The target is required for excision 1-B domain-containing protein, from Catostomidae.

Target sequence: MAPTDLKSLVRRFCVLQAERVEAYKLFEEGHEAYLRTGPHYDFEHYKQLVHEITKAFCGISKEVLEIKEQLHQDFDRPDLSEHIEKLQINEKKKLELTAKLQLAKQNALDHPEDEEFQEKVREIKQDFIKNKAVLAEILQDFKYDSEEPE

Starting antibody Fv, with the heavy chain (HC) and light chain (LC) each numbered sequentially: VH: QVQLVQSGAEVKKPGSSVKVSCKASGGANPGQGYGWVRQAPGQGLEWVGSVSLLNDAANYARKFQGRVTITADKSSNIAYMELTSLRFEDTAVYYCARNWDLSIFGPDSYNFPEMTVWGQGTTVTVSS VL: QSALTQPPSASGSPGQSVTISCTGTYNDIGNYDYVSWYQQHAGKVPKLMIFEVSKRASGVPDRFSGSKSGNTASLTVSGLQAEDEADYYCSSVDTDKKTLVFGGGTKLTVL

This is the structural model for those sequences.
Amino acid sequence: MAPTDLKSLVRRFCVLQAERVEAYKLFEEGHEAYLRTGPHYDFEHYKQLVHEITKAFCGISKEVLEIKEQLHQDFDRPDLSEHIEKLQINEKKKLELTAKLQLAKQNALDHPEDEEFQEKVREIKQDFIKNKAVLAEILQDFKYDSEEPE
Amino acid sequence: QVQLVQSGAEVKKPGSSVKVSCKASGGANPGQGYGWVRQAPGQGLEWVGSVSLLNDAANYARKFQGRVTITADKSSNIAYMELTSLRFEDTAVYYCARNWDLSIFGPDSYNFPEMTVWGQGTTVTVSS
Amino acid sequence: QSALTQPPSASGSPGQSVTISCTGTYNDIGNYDYVSWYQQHAGKVPKLMIFEVSKRASGVPDRFSGSKSGNTASLTVSGLQAEDEADYYCSSVDTDKKTLVFGGGTKLTVL
Repeated sequence: MAPTDLKSLVRRFCVLQAERVEAYKLFEEGHEAYLRTGPHYDFEHYKQLVHEITKAFCGISKEVLEIKEQLHQDFDRPDLSEHIEKLQINEKKKLELTAKLQLAKQNALDHPEDEEFQEKVREIKQDFIKNKAVLAEILQDFKYDSEEPE
Repeated sequence: QVQLVQSGAEVKKPGSSVKVSCKASGGANPGQGYGWVRQAPGQGLEWVGSVSLLNDAANYARKFQGRVTITADKSSNIAYMELTSLRFEDTAVYYCARNWDLSIFGPDSYNFPEMTVWGQGTTVTVSS
Repeated sequence: QSALTQPPSASGSPGQSVTISCTGTYNDIGNYDYVSWYQQHAGKVPKLMIFEVSKRASGVPDRFSGSKSGNTASLTVSGLQAEDEADYYCSSVDTDKKTLVFGGGTKLTVL
């Protein structure tokens, strides 16, 4: 059901962010389970998990972009639309960091004596911290602006 | 350390096909894929396409769509690039490389230019 | 055909700094941090030097640095040495066309 007013649209956006958080949680849990199958990694089972998680992320992203367009076109709120644009850029960076972290973790597990692999994991984790801070600020700005009378 | 070893040089006639192989010395990792880049004599680097090990999806540069097929056989650690309907301008060195597999993000995902490991190159010459 | 514009050549003397530009659009350079730089010596395979605009690949000396401003990325080679003589290529993702793109390349000559 498509939202018919601004409050409903903002509420749907918030639901989609909660769904995104849950998808990341399931993805992380599945990857950790995959890593426990090493050194004979169950790659085929992990591919099935990634397929389902990819469908979830694509569905969420598509609907968020539709909300972004409606906020601009139908409600004349380019300020909220801009926040969502920034969010989607940084959520894409988060997915990229997630993939890089998964690869780095497996490389470190496969080469436990090579400190360079552990250093790569730590570097990516620092990039994650920065990305999370940017996302939190964007969401705070969106929430604040969406609650103002306009 | 991962190394990529490519199949040997090929001489082909216009209109024929070539299939270049690329064998990786290390095992597959879910976050990796294979990219193919070519370089015509005296020219720059040109991306041909890439394939994901995670979901087997391939992406191709627009100019090659319909003529190129890129695949990977995870069980043998070999990637392939097949280019059909060869033309004189397809004469080039073809490189395989490992790149990030970002196709897990759905239709907005891309294969990235961060290619950390490169094969030695395969010379394909198209002549009559 | 290259989507990213680089000068065809650049030169400098040993010890100097040289900057190579790579100009594209919002959709390939301005929007995200996907820019990479490759070094290719004559007859050799390309080597990744810089990724994510400014991060050095493993084993790359810190005299190689990368940056961007707007739709233009830059590779700076400081303390120029004879072995830096090579072709340099920028690369990124065109997010509109969803393709990898390369610049036309810059031949760096050390005088």

All structures and binding effects described here are computed predictions rather than measurements.

Classify the predicted effect of HC F112H on affinity: enhancing, neutral, or detrimental?

Result: Enhancing, as modelled. In CDR-H3, HC F112 lies against target E96, whereas histidine only grazes target K100, and HC P107 loses contact with target C58. These contacts do not explain the gain, though a smaller, more polar ring may suit the charged surroundings. This mutant becomes the template, the design on which further mutations are made.

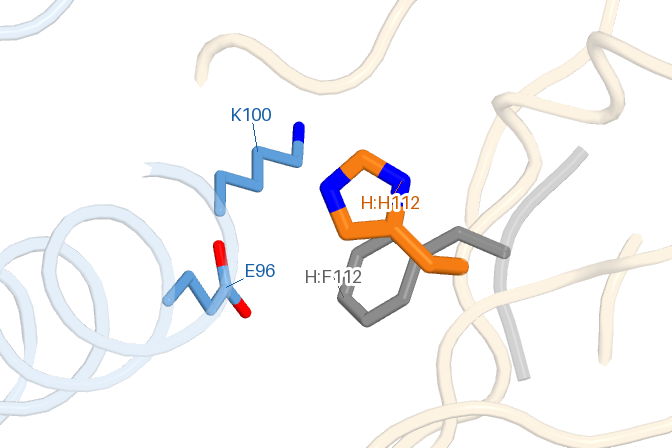
HC F112H near target E96 and K100, with the old side chain in gray, the new one in orange and target residues in blue. Only one of the repeated predictions is pictured each time, with dashes for its possible hydrogen bonds; only those that persist from model to model count as bonds in the text.

Does HC L54V strengthen predicted binding to the target?

Result: No, predicted binding gets weaker. In CDR-H2, HC L54 rests on target V50 and H51. The shorter valine keeps only V50, which suggests that leucine's reach matters on this helix. The template keeps leucine.

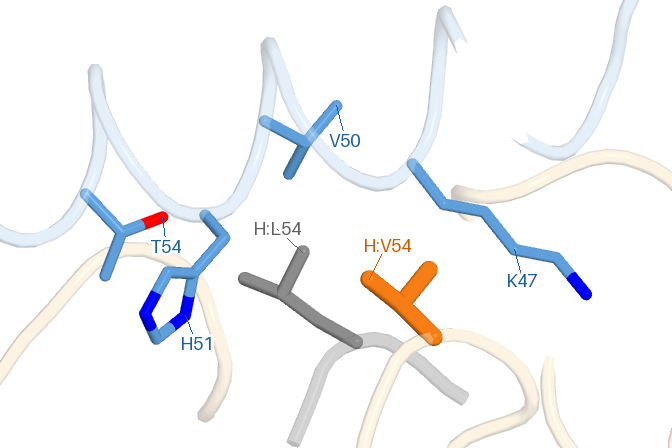
HC L54V beside target K47, V50, H51 and T54.

Is the HC L54F mutant predicted to bind the target more strongly?

Result: No, it is predicted to bind more weakly. Phenylalanine meets target K47 in place of V50 and H51. With both a smaller and a larger hydrophobic residue falling short, leucine's shape seems to count for more than bulk. The template is unchanged.

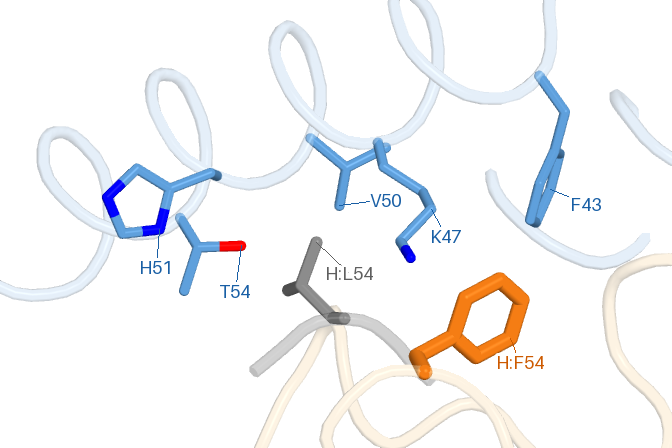
HC L54F among target F43, K47, V50, H51 and T54.

Suppose HC F105L, HC Y110F and HC E114K are introduced together. What happens to binding?

Result: It is expected to weaken greatly. In the template's CDR-H3, HC F105 contacts target L95, HC Y110 lies against target K92, and HC E114 forms a salt bridge with target K100. The mutant cannot be placed reliably on the target. Reversing the charge opposite K100 is a plausible cause, but the three mutations are not separated here. None is kept.

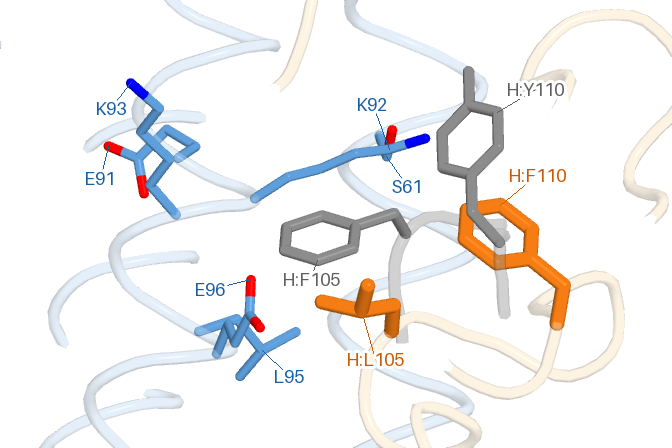
HC F105L and HC Y110F with target S61, E91, K92, K93, L95 and E96.

Is the computed effect of HC L102H on affinity enhancing, neutral, or detrimental?

Result: Strongly detrimental in the prediction. HC L102 in CDR-H3 sits against target E96, and with histidine no dependable binding arrangement emerges. Leucine may cover the nonpolar stem of the glutamate in a way that a polar ring cannot. Leucine stays.

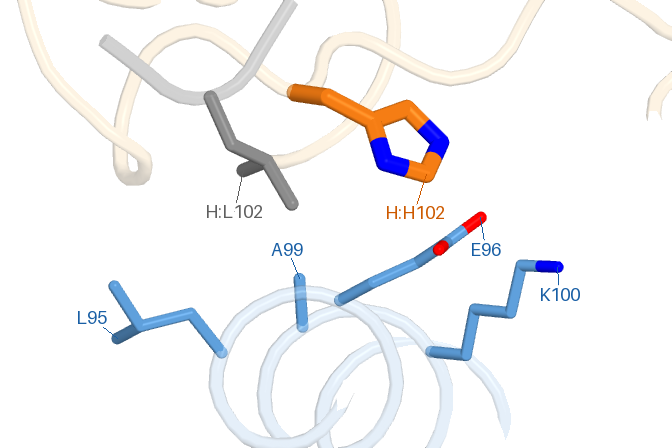
HC L102H near target L95, E96, A99 and K100.

Do HC L54V, HC E114L and LC Y26F together strengthen modelled binding?

Result: No, modelled binding gets much weaker, and the binder's placement becomes uncertain. In the template, HC L54 contacts target V50 and H51, HC E114 pairs with target K100, and LC Y26 in CDR-L1 just brushes target E85. HC L54V is already unfavorable alone, and removing the salt bridge probably adds to the damage. The template stands.

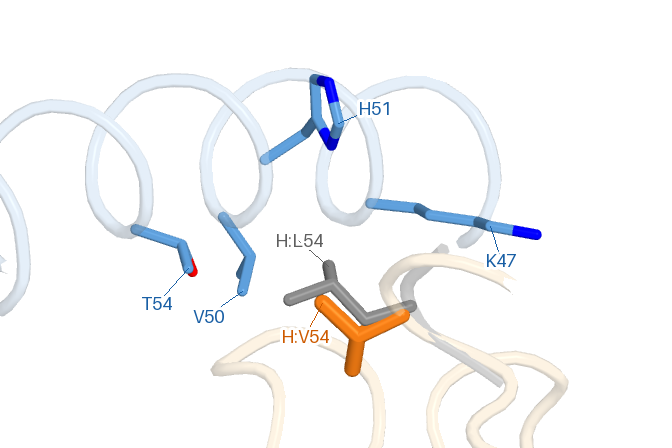
HC L54V with target K47, V50, H51 and T54, the mutant overlaid on the earlier design's pose.

Is the HC E114R mutant predicted to bind more strongly?

Result: No, it is predicted to bind far more weakly, with no well-defined position on the target. Arginine replaces the acidic partner of target K100 with a longer, positive side chain that would likely repel it. This single mutation supports the suspicion that HC E114 matters in the earlier combinations. Glutamate is retained.

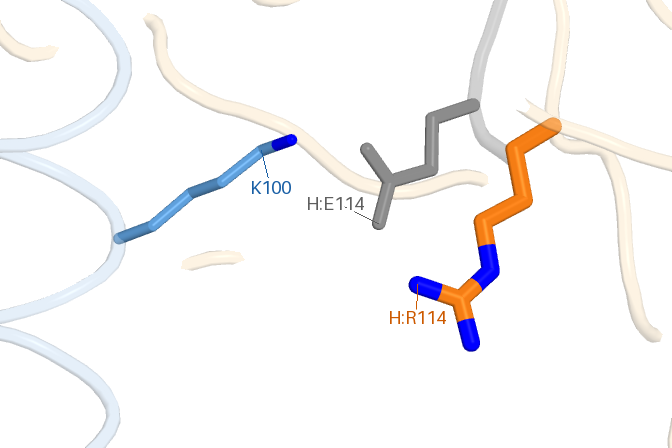
HC E114R and target K100.

Suppose HC N29H is introduced. What happens to binding?

Result: It is predicted to improve. In CDR-H1, HC N29 hydrogen-bonds to target Q102 and leans on target L103. Histidine preserves both interactions and also reaches target A99, so its ring appears to add packing surface while still supplying a polar partner. HC N29H joins HC F112H in the template.

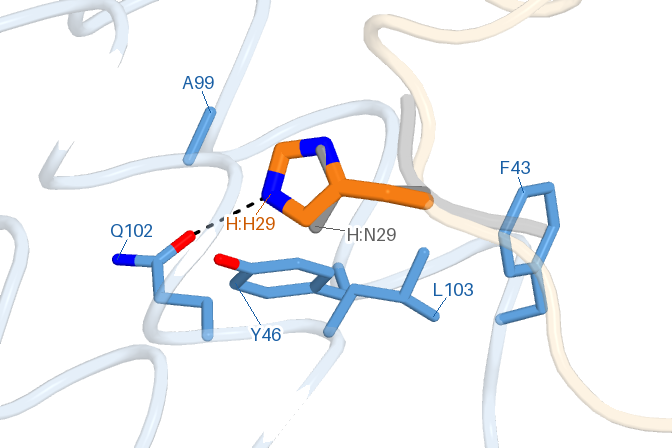
HC N29H among target F43, Y46, A99, Q102 and L103.

Classify the combined effect of HC G27E, HC E114V and LC S58K on predicted affinity: enhancing, neutral, or detrimental?

Result: Detrimental, by a large computed margin. HC E27 in CDR-H1 settles against target Q106, and LC K58 in CDR-L2 against target E116, both previously faint contacts. However, HC V114 has no stable partner, so its position no longer bridges to target K100. LC K55 also loses its salt bridge with target D127, and the hydrogen bond from LC Y34 moves from target E96 to K92. The lost charge pairs probably outweigh the new packing, and the template is unchanged.

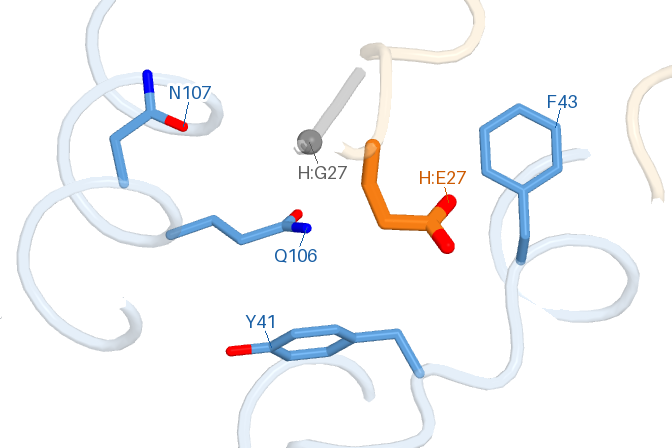
HC G27E near target Y41, F43, Q106 and N107.

Does HC Q32Y strengthen predicted binding?

Result: No, predicted binding gets much weaker. HC Q32 in CDR-H1 makes only glancing contact with target L103, yet the tyrosine mutant yields no trustworthy complex. So light a contact does not explain the loss, although there may be too little room for a rigid ring. Glutamine stays.

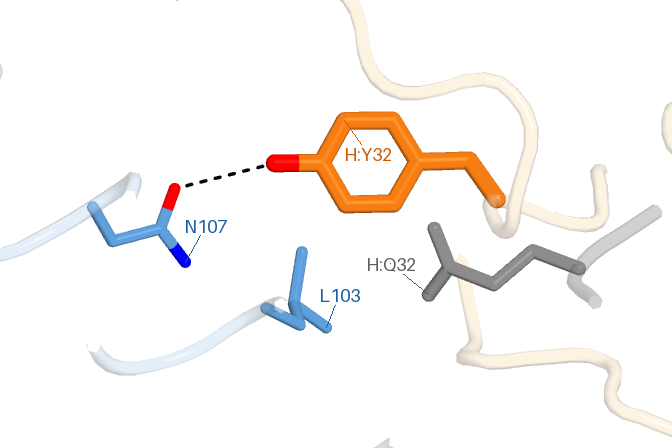
HC Q32Y beside target L103 and N107.

Is the mutant carrying HC H29N, HC L54F and HC H112Y predicted to bind more strongly?

Result: No, it is predicted to bind more weakly. The binder shifts, and HC N29 hydrogen-bonds to target N107, giving up A99, Q102 and L103. HC F54 keeps target K47 and V50 but trades H51 for F43, while HC Y112 turns a faint contact with target E96 into packing and a hydrogen bond. HC F105 and HC Y110 gain target F27 and K92, respectively, but HC P30 leaves target Y46, K47 and V50. Displacing CDR-H1 may cost more than these gains return. None of the mutations is adopted.

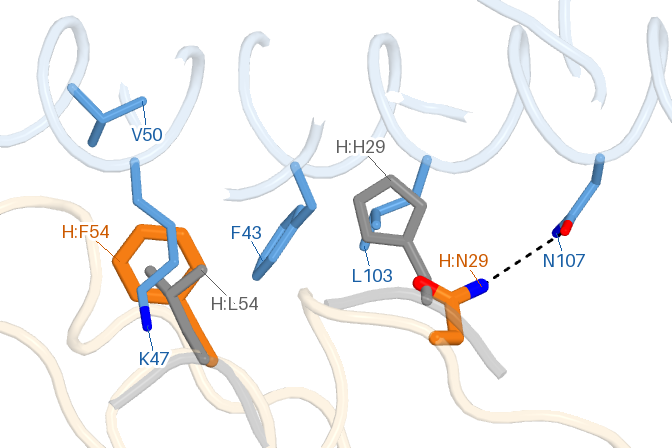
HC H29N and HC L54F with target F43, K47, V50, L103 and N107, the old binder overlaid on the new pose.

Suppose HC G31F is made in the template. What happens to binding?

Result: It is expected to weaken. HC G31 in CDR-H1 has no lasting target contact, whereas phenylalanine reaches target F27, V50, A99 and Q102. Nearby, HC A28 gains target F43 and HC Q32 gains target L103, but HC H29 loses target A99 and HC P30 loses target K47. The added contacts do not account for the outcome; perhaps the ring crowds its neighbors, or the loop needs glycine's flexibility. Glycine is kept.

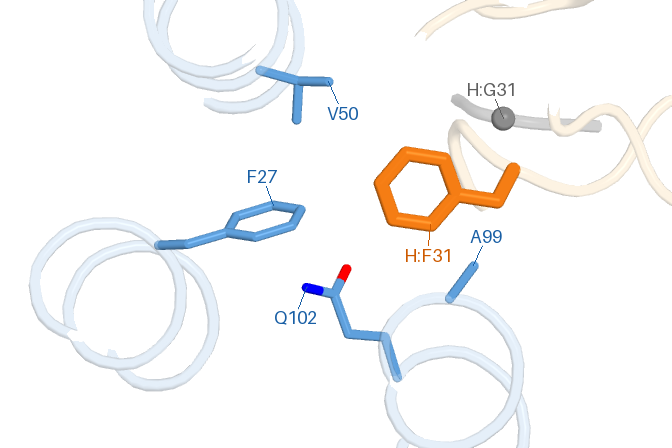
HC G31F among target F27, V50, A99 and Q102.

Are HC L102E, HC F105Y and HC D108S together enhancing, neutral, or detrimental to modelled affinity?

Result: Detrimental, as modelled. HC E102 forms a salt bridge with target K92 but puts negative charge beside target E96, where leucine had packed. HC Y105 keeps target L95 while exchanging T54 and A99 for K92 and E96, and HC S108 drops a marginal contact with target K92. The salt bridge from HC E114 to target K100 and the hydrogen bond from LC Y34 to target E96 both disappear, suggesting a disturbed polar network. The template stands.

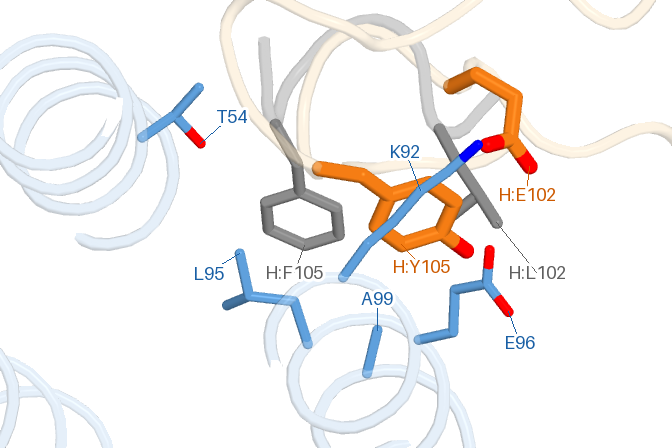
HC F105Y and HC L102E with target T54, K92, L95, E96 and A99.

Does HC H29S strengthen computed binding?

Result: No, computed binding gets far weaker. Serine loses histidine's packing against target A99 and its hydrogen bond to Q102, and only skims L103. HC P30 also loses target K47. Serine is probably too short to span a gap that histidine bridges well. Histidine remains.

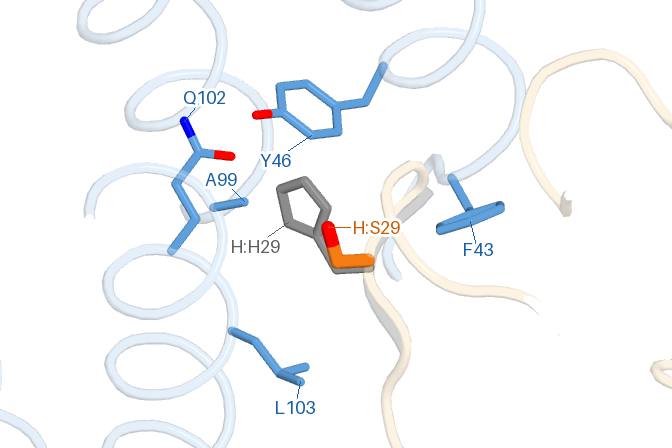
HC H29S near target F43, Y46, A99, Q102 and L103.

Is the mutant with HC G27P, HC F105L and LC Y32L predicted to bind more strongly?

Result: Yes, it is predicted to bind more strongly. HC P27 rests against target L103 and Q106, which glycine only brushed, and may also stiffen CDR-H1. HC L105 keeps target L95 and swaps T54 and A99 for K92, while HC I104 now meets target L95 too. In CDR-L1, LC L32 gives up tyrosine's faint contact with target K92. Closer nonpolar packing is a reasonable explanation, though no single mutation can take the credit. All three enter the template.

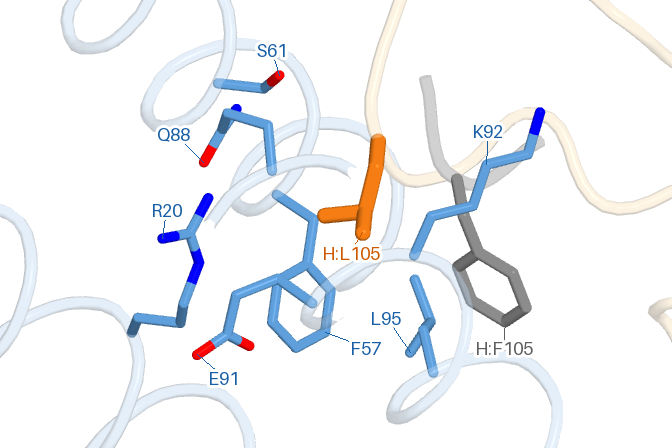
HC F105L with target residues including F57, Q88, E91, K92 and L95, the old binder overlaid on the new pose.

Suppose HC S103I is introduced. What happens to binding?

Result: Little change is predicted. HC S103 in CDR-H3 grazes target T54, and isoleucine adds only an equally light touch on target C58. HC I104 gains target F27, but HC E114 comes near the like charge of target E96, and these effects may cancel. The template keeps serine.

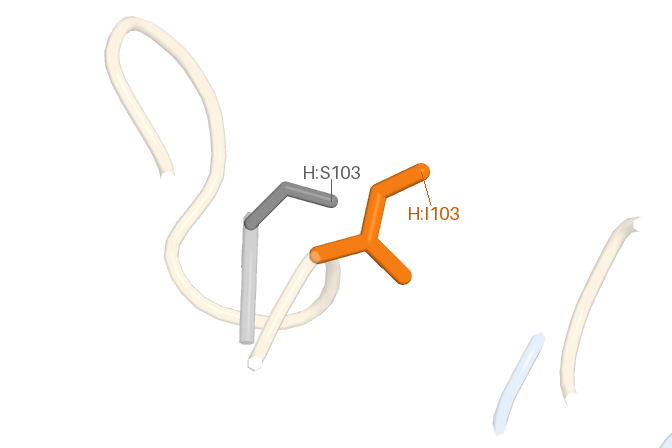
HC S103I, with no target residue near enough to be drawn.

Classify the joint effect of HC S103A, HC G106R and LC Y34F on predicted affinity: enhancing, neutral, or detrimental?

Result: Strongly detrimental in the prediction, with no reliable bound structure. In the template, HC S103 and HC G106 lightly touch target T54 and C58, respectively, while LC Y34 in CDR-L1 lies against target E96 and hydrogen-bonds to it. Phenylalanine lacks the hydroxyl for that bond, and arginine could crowd CDR-H3, but their shares cannot be told apart. The template is unchanged.

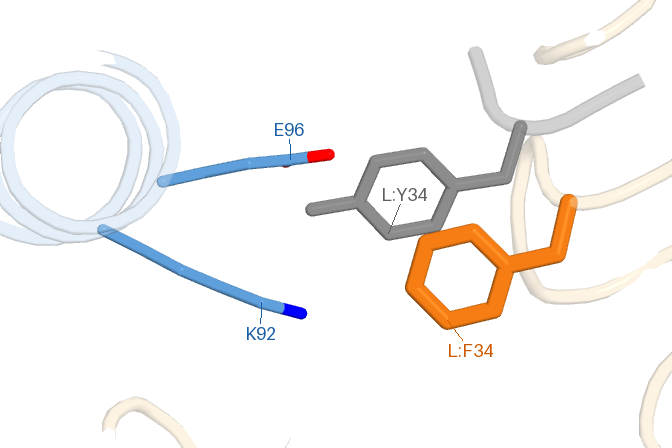
LC Y34F beside target K92 and E96.

The best design overall carries HC G27P, HC N29H, HC F105L, HC F112H and LC Y32L. It is predicted to bind far better than the starting antibody, and its interface is modelled with confidence.

Final sequence: VH: QVQLVQSGAEVKKPGSSVKVSCKASGPAHPGQGYGWVRQAPGQGLEWVGSVSLLNDAANYARKFQGRVTITADKSSNIAYMELTSLRFEDTAVYYCARNWDLSILGPDSYNHPEMTVWGQGTTVTVSS VL: QSALTQPPSASGSPGQSVTISCTGTYNDIGNLDYVSWYQQHAGKVPKLMIFEVSKRASGVPDRFSGSKSGNTASLTVSGLQAEDEADYYCSSVDTDKKTLVFGGGTKLTVL

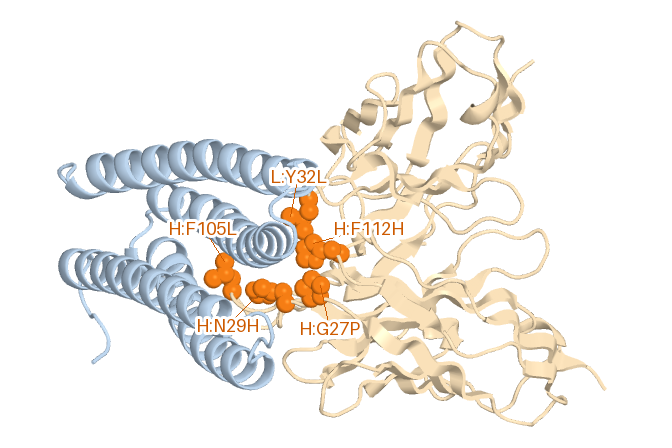
The whole final complex, with the target in pale blue, the binder in pale orange and side chains that differ from the start as orange spheres.

The predictions favor a binder that lays well-fitted, mostly nonpolar side chains along this target's helices. HC P30 covers target F43, Y46, K47 and V50, and leucine suits HC position 54, against target V50 and H51, better than valine or phenylalanine. HC W100 spans target A99, K100 and L103, with HC P27 beside target L103 and Q106. HC L102 rests on target E96, while HC I104 and HC L105 share target L95. Histidine is favored at HC position 29, where it both packs and hydrogen-bonds to target Q102, and over phenylalanine at HC position 112, for less evident reasons.

They also favor complementary partners for the target's charges. HC E114 and LC E52 supply acids for target K100, LC E52 also pairs with target K93, and LC K55 pairs with target D127. LC Y34 and LC S58 hydrogen-bond to target E96 and E116, respectively. Every mutant that replaces HC E114 is predicted to bind far more weakly.

Beyond keeping that glutamate, the predictions argue against large aromatic residues at HC positions 31 and 32, a very short side chain at HC position 29, and histidine or probably an acid at HC position 102. Extra contacts are not favored when they come at the expense of the CDR-H1 fit or the polar network around target E96 and K100.